MILELIDDKVGGFKVVVNGTHFGSFDQINGNSEPFRYFPKLTDRMTGDHFVMIGQELNRLNQKFSKTG Target, galectin from Vibrio (possibly one domain of it):
PSRAEILRERSKNVREYAKKSFPDEVAQFERFTGIKVSEKEKEDLLQEMLKEFDKQGVSRTMQLDDLVDKILEEFEKRKAQ Binder, starting design:

Predicted starting complex, target first:
Amino acid sequence: MILELIDDKVGGFKVVVNGTHFGSFDQINGNSEPFRYFPKLTDRMTGDHFVMIGQELNRLNQKFSKTG
Amino acid sequence: PSRAEILRERSKNVREYAKKSFPDEVAQFERFTGIKVSEKEKEDLLQEMLKEFDKQGVSRTMQLDDLVDKILEEFEKRKAQ
Repeated sequence: MILELIDDKVGGFKVVVNGTHFGSFDQINGNSEPFRYFPKLTDRMTGDHFVMIGQELNRLNQKFSKTG
Repeated sequence: PSRAEILRERSKNVREYAKKSFPDEVAQFERFTGIKVSEKEKEDLLQEMLKEFDKQGVSRTMQLDDLVDKILEEFEKRKAQ
């Protein structure tokens, strides 16, 4: 199972798993906030999809974590 | 730039993304529903999507995703009649 993030060139990413578009990562209030996941086709997602997408979201958001 | 200028530029950029990405969204729809979408229907759906895009003032990809889902859902209902 292969997850790709496709840069939408407008501050977000198209979330693609095995060629299927399962939604987007986006920053609602600007580029200083963590990305959020906005899903689509959730009725076709398995637990593995949710885990993989969530892990990638966390990886993308590492730069917004504060130490302490 | 003013807030209004920022929003107009973002909406313009999302609009170009929407036009470029729409064929892939239709292909995915065909794959999962088994419904074939003619070239004329694809063009009509694109124009319908862009008209609603402009009416709503779409400026973010998640808004675009919701719009595209609604357009294709209504098309599926029409084909089922």

Everything said here about structure and binding is inferred by computation; none of it has been observed in an experiment.

## Mutant 1

Introducing p.Arg31Lys, p.Arg60Thr, p.Thr61Ile and p.Asp69Glu into the binder sharply lowers its predicted affinity for the target. The reference is the starting design. There, loop residue Arg60 forms a salt bridge with target Asp26, hydrogen-bonds to the backbone of Gln27 and packs against Ile28. On helix 3, Thr61 hydrogen-bonds to target Asp8 and Asp69 pairs with Lys40; Arg31, on helix 1, only grazes Gly19 and Thr20. The mutant has no reliable predicted placement. One likely factor is that uncharged Thr60 cannot pair with Asp26. These substitutions are dropped: the reference changes only when a mutant beats it.

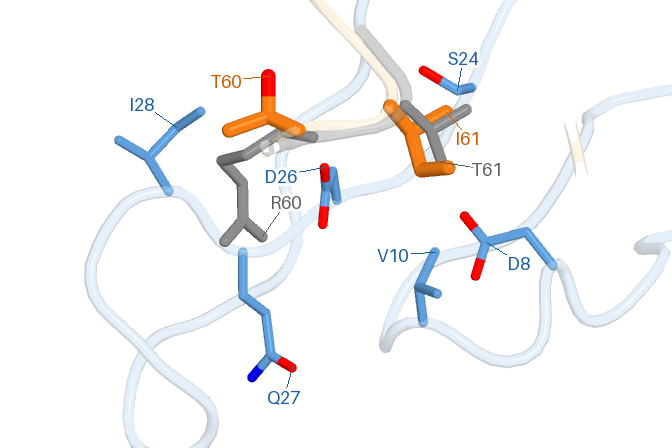
Close-up of p.Thr61Ile and p.Arg60Thr laid onto the earlier design's pose, old side chains gray, new ones orange, and target Asp8, Val10, Ser24, Asp26, Gln27 and Ile28 blue. The close-ups each come from a single predicted structure, whose polar contacts are dashed; some don't hold up in repeat predictions, and the text doesn't count them.

## Mutant 2

Think of p.Arg31Tyr with p.Arg60Gly as a predicted downgrade to binding, a plain one. Neither new residue keeps a steady contact with the target. Tyr31 replaces a residue that touched little, whereas Gly60 replaces one that held Asp26, Gln27 and Ile28. Glycine has no side chain to make such contacts, which probably contributes, though the pair was tested together.

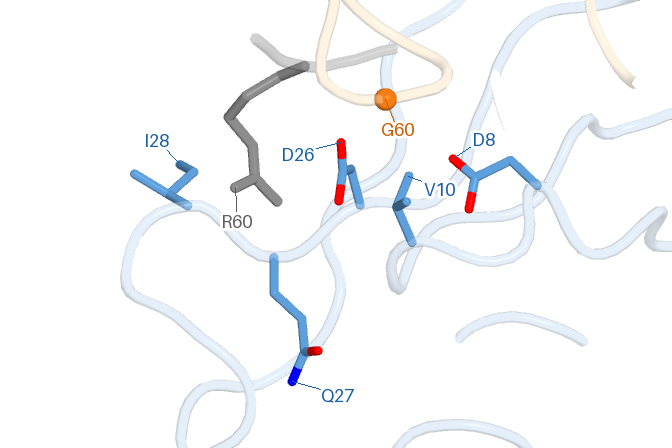
Close-up of p.Arg60Gly with target Asp8, Val10, Asp26, Gln27 and Ile28.

## Mutant 3

Given p.Glu25Asp, p.Arg31Ala, p.Phe32His and p.Arg60Glu, the variant is expected to fall far short of the reference in binding the target. On helix 1 of the reference, Glu25 forms salt bridges with target Lys14 and Lys40 and hydrogen-bonds to His21, while Phe32 packs against Thr20, Leu41 and Arg44. No dependable pose emerges for the mutant. Glu60 would bring negative charge towards target Asp26, a plausible source of repulsion, but the four effects cannot be separated.

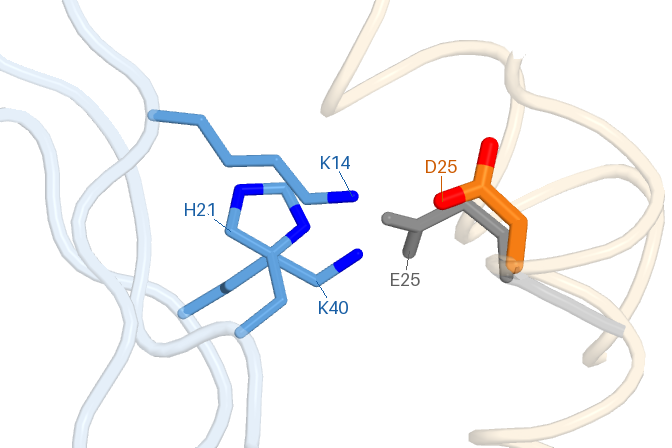
Close-up of p.Glu25Asp laid onto the earlier design's pose, with target Lys14, His21 and Lys40.

## Mutant 4

The entry for p.Val14Ile, p.Asp24Phe, p.Arg60Ser and p.Met62Ala lists its predicted effect on binding as strongly unfavorable. In the reference, helix 1 places Val14 against target Val10 and Asp24 loosely near Lys14; Met62, on helix 3, packs against Ile28 and Phe38. The mutant's placement is too uncertain to read new contacts. Ala62 is much smaller than methionine and may leave the apolar Ile28 and Phe38 poorly covered.

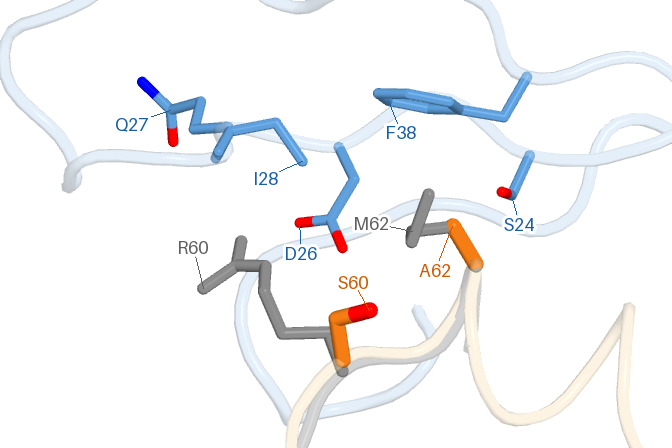
Close-up of p.Arg60Ser and p.Met62Ala laid onto the earlier design's pose, with target Ser24, Asp26, Gln27, Ile28 and Phe38.

## Mutant 5

p.Phe32Arg, p.Arg60Ser, p.Met62Ser and p.Asp69Glu in the binder are expected to lower affinity for the target by a large margin. The reference contacts at stake are Phe32 with Thr20, Leu41 and Arg44; Arg60 with Asp26, Gln27 and Ile28; Met62 with Ile28 and Phe38; and Asp69 with Lys40. The model finds no trustworthy arrangement to replace them. Arg32 would put positive charge near target Arg44, which may be part of the trouble.

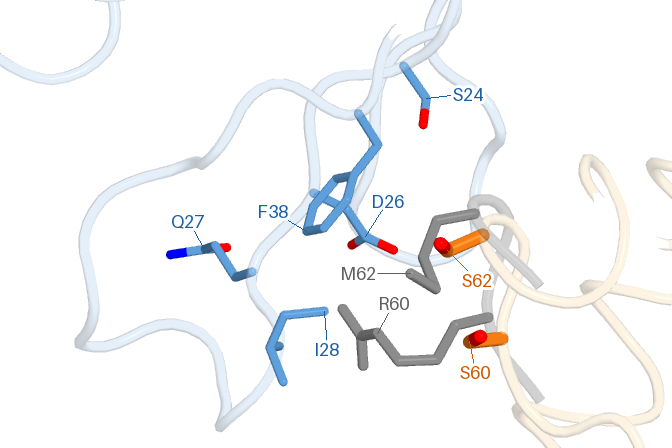
Close-up of p.Arg60Ser and p.Met62Ser laid onto the earlier design's pose, with target Ser24, Asp26, Gln27, Ile28 and Phe38.

## Mutant 6

Introducing p.Asn13Val and p.Tyr17Phe into the binder raises its predicted affinity for the target, a plain gain. Both sit on helix 1. Asn13 packs only on target Val10, while Val13 reaches Lys9 as well; Tyr17 packs on Asp8, while Phe17 also meets Ile6 and Lys14. Apolar side chains probably suit the apolar parts of this surface better, though the two changes are not separated. Both are carried forward in the new reference.

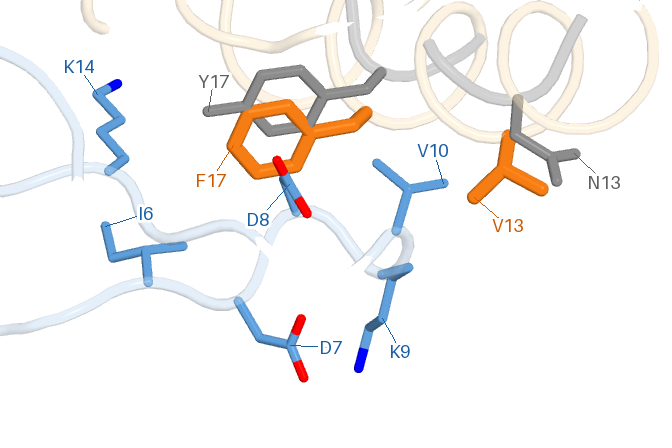
Close-up of p.Tyr17Phe and p.Asn13Val with target Ile6, Asp7, Asp8, Lys9, Val10 and Lys14.

## Mutant 7

Think of p.Val13Trp with p.Glu25Ser as a large predicted downgrade to binding. Trp13 still packs on target Lys9 and Val10. Ser25 only grazes Lys14, giving up the salt bridges to Lys14 and Lys40 and the hydrogen bond to His21. Binder Asp65 now hydrogen-bonds to His21 and Asp66 pairs with Lys40, but Val14 loses Val10 and Gln28 no longer packs on His21. The likeliest reason is that uncharged serine cannot replace glutamate's salt bridges.

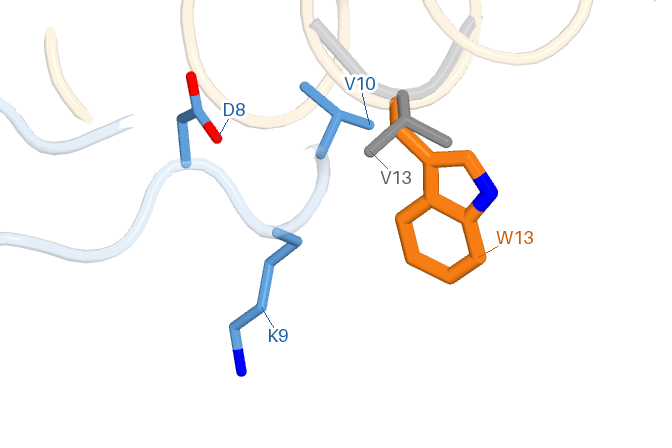
Close-up of p.Val13Trp with target Asp8, Lys9 and Val10.

## Mutant 8

Given p.Glu25Met and p.Asp65Glu, the variant is expected to fall far short of the reference in binding the target. Glu25 again stands to lose its links to target Lys14, Lys40 and His21. Asp65, on helix 3, makes only light contact with His21, Gly23, Ser24 and Lys40. The predicted pose is unreliable. Met25 carries no charge to answer the two lysines, a probable cost, although Glu65 may matter too.

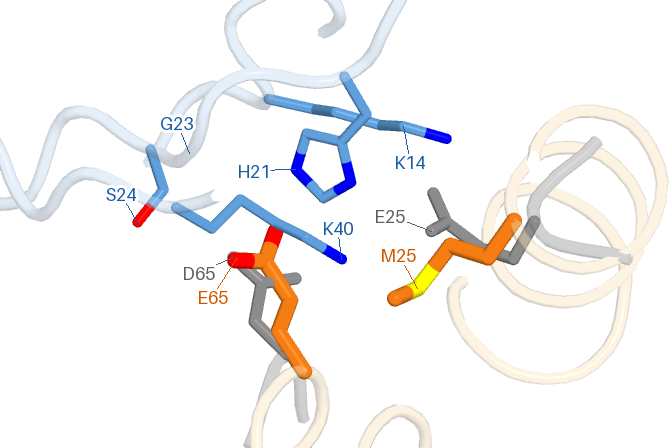
Close-up of p.Glu25Met and p.Asp65Glu laid onto the earlier design's pose, with target Lys14, His21, Gly23, Ser24 and Lys40.

## Mutant 9

The entry for p.Glu25Ile and p.Met62Ala lists its predicted effect on binding as strongly unfavorable. In this reference, Glu25 bridges target Lys14 and Lys40, and Met62 packs on Phe38. Neither replacement can be placed with confidence. Ile25, like methionine before it, lacks the negative charge that the lysines favor; Ala62 may add to the loss.

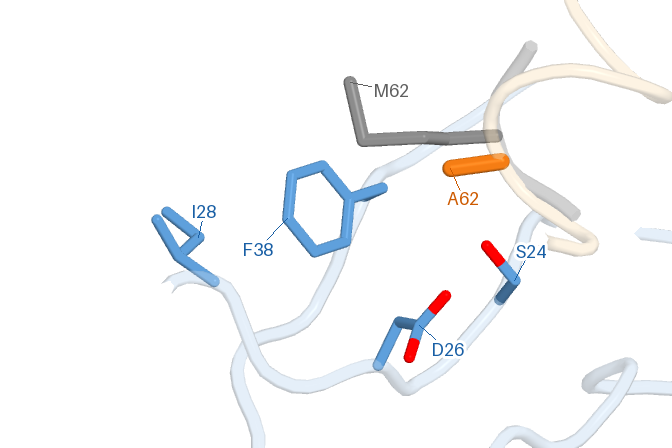
Close-up of p.Met62Ala with target Ser24, Asp26, Ile28 and Phe38.

## Mutant 10

p.Thr61Lys and p.Asp69Trp in the binder are expected to lower affinity for the target, plainly but not drastically. Thr61 gives up its contacts with target Asp8; Lys61 packs on Lys14 and Ser24 and hydrogen-bonds to His21. Trp69 exchanges a salt bridge with Lys40 for packing on Lys40 and Leu41, while Asp66 picks up a salt bridge with Lys40. Val14 loses Val10, and Glu25 loses Lys40. Placing Lys61 beside target Lys14 sets like charges together, a possible penalty.

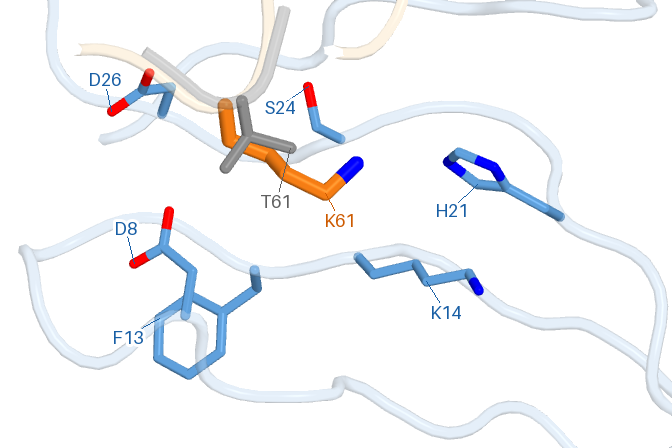
Close-up of p.Thr61Lys with target Asp8, Phe13, Lys14, His21, Ser24 and Asp26.

## Mutant 11

Introducing p.Arg10Lys, p.Phe17Leu, p.Phe32Leu and p.Arg60Gln into the binder sharply lowers its predicted affinity for the target. Lys10 keeps packing on target Val10 but loses arginine's hydrogen bond to that residue's backbone. Leu17 retains only Asp8, without Ile6 and Lys14. Leu32 loses Thr20, though its backbone gains a hydrogen bond to Arg44, and Gln60 merely brushes Asp26 and Gln27. Leucine is smaller than phenylalanine and lacks its aromatic ring, which may explain the thinner contacts at 17 and 32.

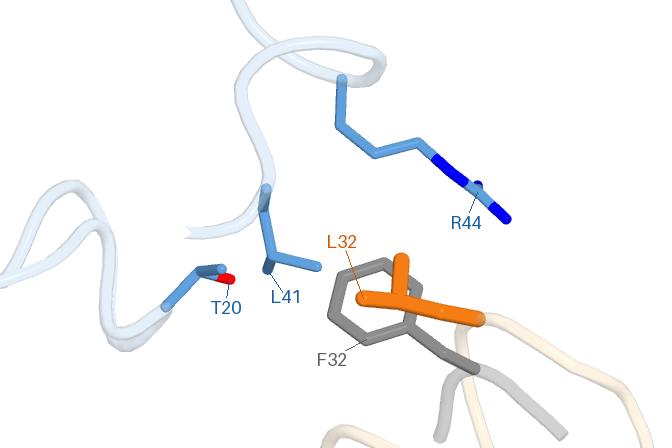
Close-up of p.Phe32Leu with target Thr20, Leu41 and Arg44.

## Mutant 12

Think of p.Arg10Leu with p.Asp69Gly as a large predicted downgrade to binding. Helix 1 residue Arg10 packs on target Val10 and hydrogen-bonds to its backbone; Asp69 pairs with Lys40. The mutant gives no firm pose. Neither leucine nor glycine has a polar side chain to restore those interactions, so both changes may contribute.

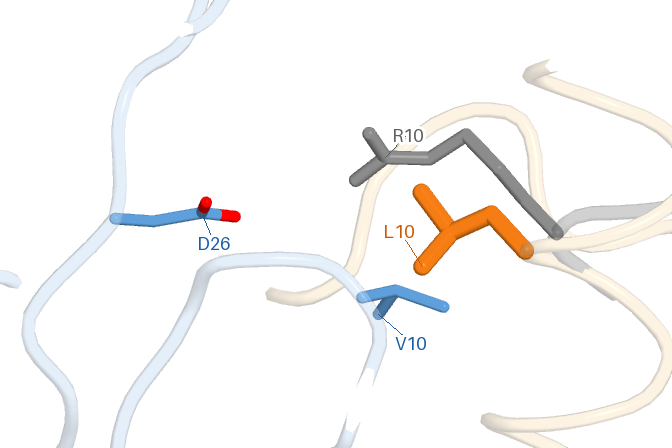
Close-up of p.Arg10Leu laid onto the earlier design's pose, with target Val10 and Asp26.

## Mutant 13

Given p.Ser21Tyr and p.Gln28Phe, the variant is expected to fall far short of the reference in binding the target. On helix 1, Ser21 barely meets target Lys14, but Gln28 packs on Thr20 and His21 and hydrogen-bonds to the backbone of His21. No clear placement survives. Phenylalanine's side chain cannot make that hydrogen bond, a likely weakness, while the part played by Tyr21 stays unknown.

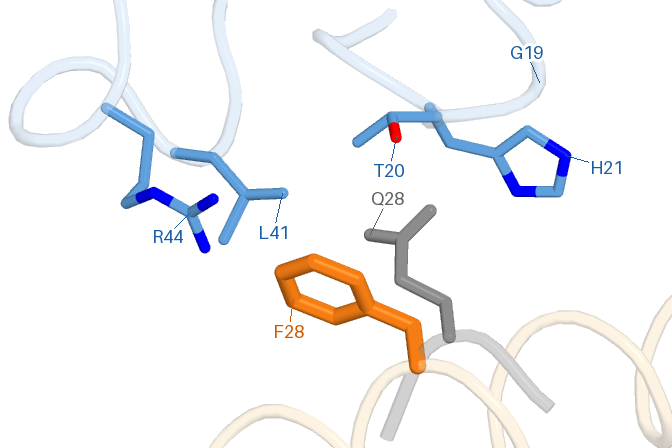
Close-up of p.Gln28Phe with target Gly19, Thr20, His21, Leu41 and Arg44.

## Mutant 14

The entry for p.Val14Leu, p.Phe17Tyr, p.Arg60Thr and p.Thr61Phe lists its predicted effect on binding as strongly unfavorable. The reference has Val14 on target Val10, Phe17 on Ile6, Asp8 and Lys14, Arg60 on Ile28, and Thr61 hydrogen-bonded to Asp8. The mutant's pose is not credible enough to trace their fate. Phe61 cannot supply a side-chain hydrogen bond to Asp8, one possible reason among four changes.

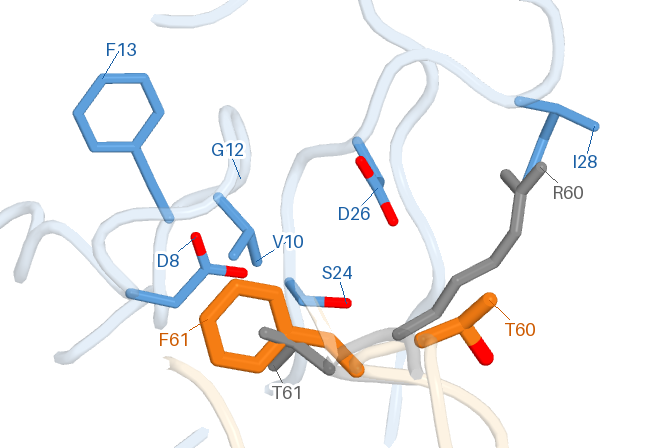
Close-up of p.Thr61Phe and p.Arg60Thr laid onto the earlier design's pose, with target Asp8, Val10, Gly12, Phe13, Ser24, Asp26 and Ile28.

## Mutant 15

p.Arg3Ser, p.Val14Phe, p.Arg60Tyr and p.Asp69Trp in the binder are expected to raise affinity for the target, a plain gain. Residue 3 has no steady contact before or after. Phe14 adds target Asp8 to Val10; Tyr60 keeps Ile28 but drops the hydrogen bond to its backbone; Trp69 packs on Lys40 and Leu41. Asp66 takes up the salt bridge with Lys40 as Glu25 releases it, Asp65 hydrogen-bonds to His21, and the backbone of Met62 to Asp26. Phe17 loses Ile6, and Gln28 its packing on His21. Broader aromatic packing probably helps, but no single change earns the credit. All four join the reference.

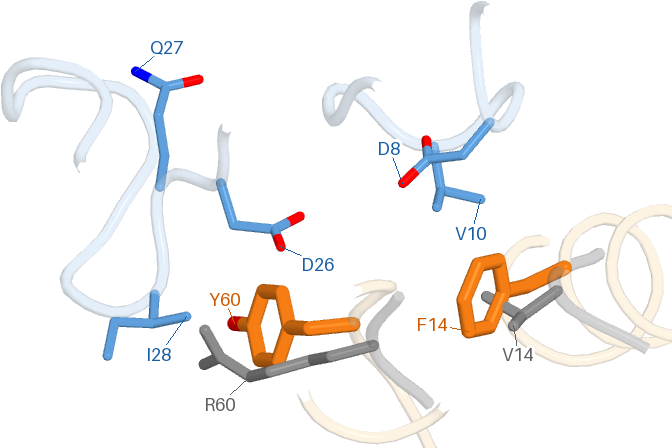
Close-up of p.Arg60Tyr and p.Val14Phe with target Asp8, Val10, Asp26, Gln27 and Ile28.

## Mutant 16

Introducing p.Arg10Pro and p.Gln28Ala into the binder lowers its predicted affinity for the target, a plain loss. Pro10 gives up packing on target Val10, and Ala28 the hydrogen bond to the backbone of His21. Binder Arg8 compensates in part, reaching Val10 and pairing with Asp26, but Met62's backbone loses its bond to Asp26. Alanine's side chain cannot hydrogen-bond, which may account for some of the loss.

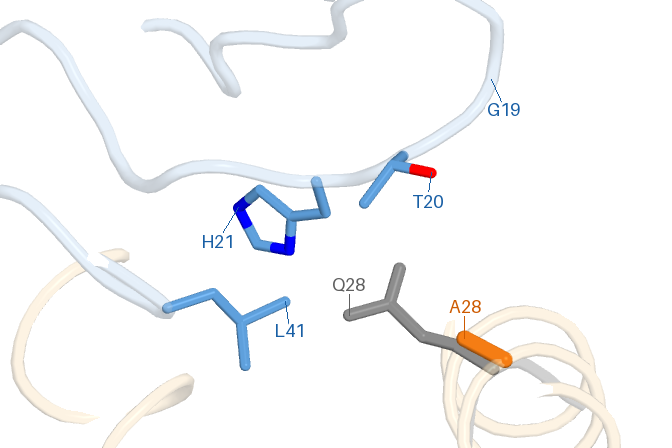
Close-up of p.Gln28Ala with target Gly19, Thr20, His21 and Leu41.

## Mutant 17

Think of p.Phe32Trp, p.Tyr60Leu, p.Thr61His and p.Asp66Gln as a large predicted downgrade to binding. Trp32 keeps target Leu41 and Arg44 but loses Thr20. Leu60 still packs on Ile28, and His61 keeps its hydrogen bond to Asp8 and adds packing there. Gln66 loses the salt bridge with Lys40; nearby, Asp65 loses His21 and Trp69 loses Leu41. Removing the negative charge at 66 is a plausible cause, though not an isolated one.

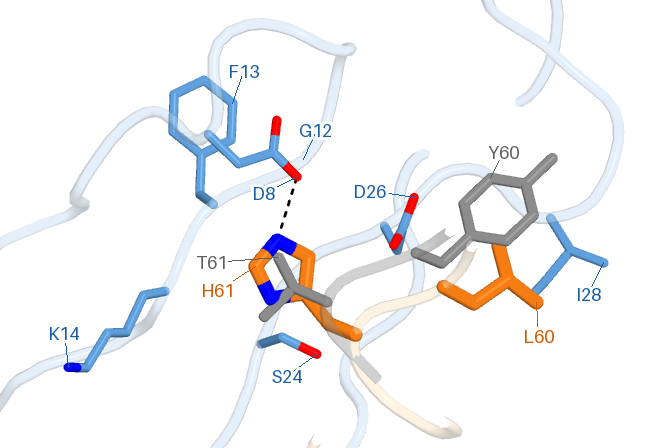
Close-up of p.Thr61His and p.Tyr60Leu with target Asp8, Gly12, Phe13, Lys14, Ser24, Asp26 and Ile28.

## Mutant 18

Given p.Phe17Met and p.Phe32Tyr, the variant is expected to fall far short of the reference in binding the target. Met17 keeps target Asp8 but trades Lys14 for Lys9. Tyr32 retains Thr20, Leu41 and Arg44, and even adds hydrogen bonds to Thr20 and, through its backbone, to Arg44. These contacts do not explain so large a drop.

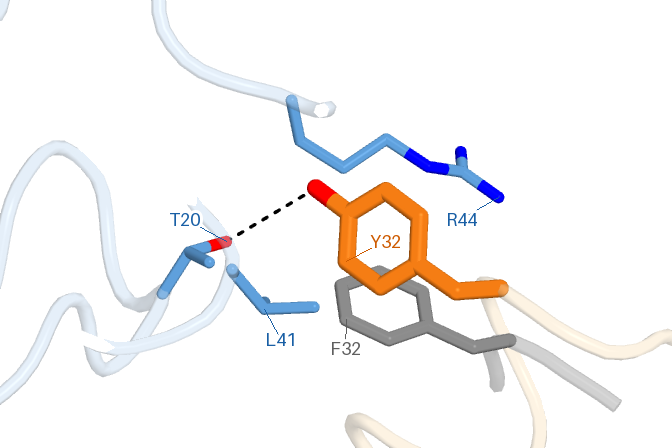
Close-up of p.Phe32Tyr with target Thr20, Leu41 and Arg44.

## The overall best

The best design is Mutant 15, which also carries p.Asn13Val and p.Tyr17Phe from Mutant 6. It is predicted to bind far better than the starting design.

PSSAEILRERSKVFREFAKKSFPDEVAQFERFTGIKVSEKEKEDLLQEMLKEFDKQGVSYTMQLDDLVWKILEEFEKRKAQ Binder, final design:

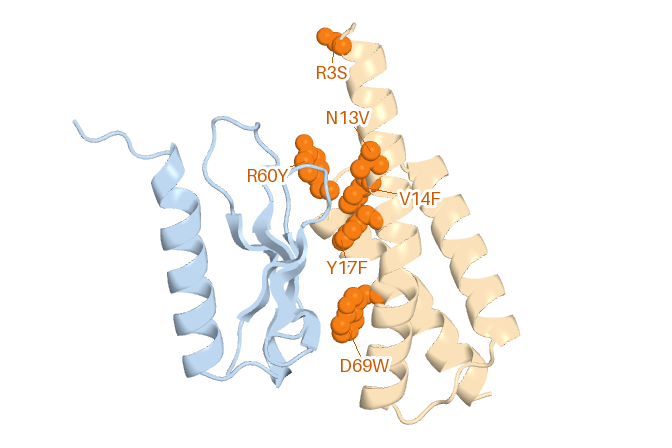
The whole final complex, target pale blue and binder pale orange, with side chains that differ from the start shown as orange spheres.

## What this target wants from a binder

The predictions favor an apolar stretch on helix 1, with Val13, Phe14 and Phe17 against target Asp8, Lys9, Val10 and Lys14. They also favor keeping Phe32 by Thr20, Leu41 and Arg44: all five replacements tried there sit in mutants that lose heavily.

Acidic side chains suit Lys14, Lys40 and His21. Glu25 is best kept, since Asp, Ser, Met and Ile all accompany large losses, and Asp65 and Asp66 support it in the final design. Trp69 can pack on Lys40 and Leu41 while Asp66 supplies the charge, yet Trp69 also appears in a losing mutant.

At the edges, Tyr60 covers Ile28, Thr61 hydrogen-bonds to Asp8, Met62 packs on Phe38, Gln28 holds the backbone of His21, and Arg10 packs on Val10. Every other replacement tried at these five positions belongs to a losing mutant. Best avoided, then, are uncharged residues at 25 and small ones at 60 and 62. Because substitutions were always tested in combination, these remain leanings, not proofs about any single residue.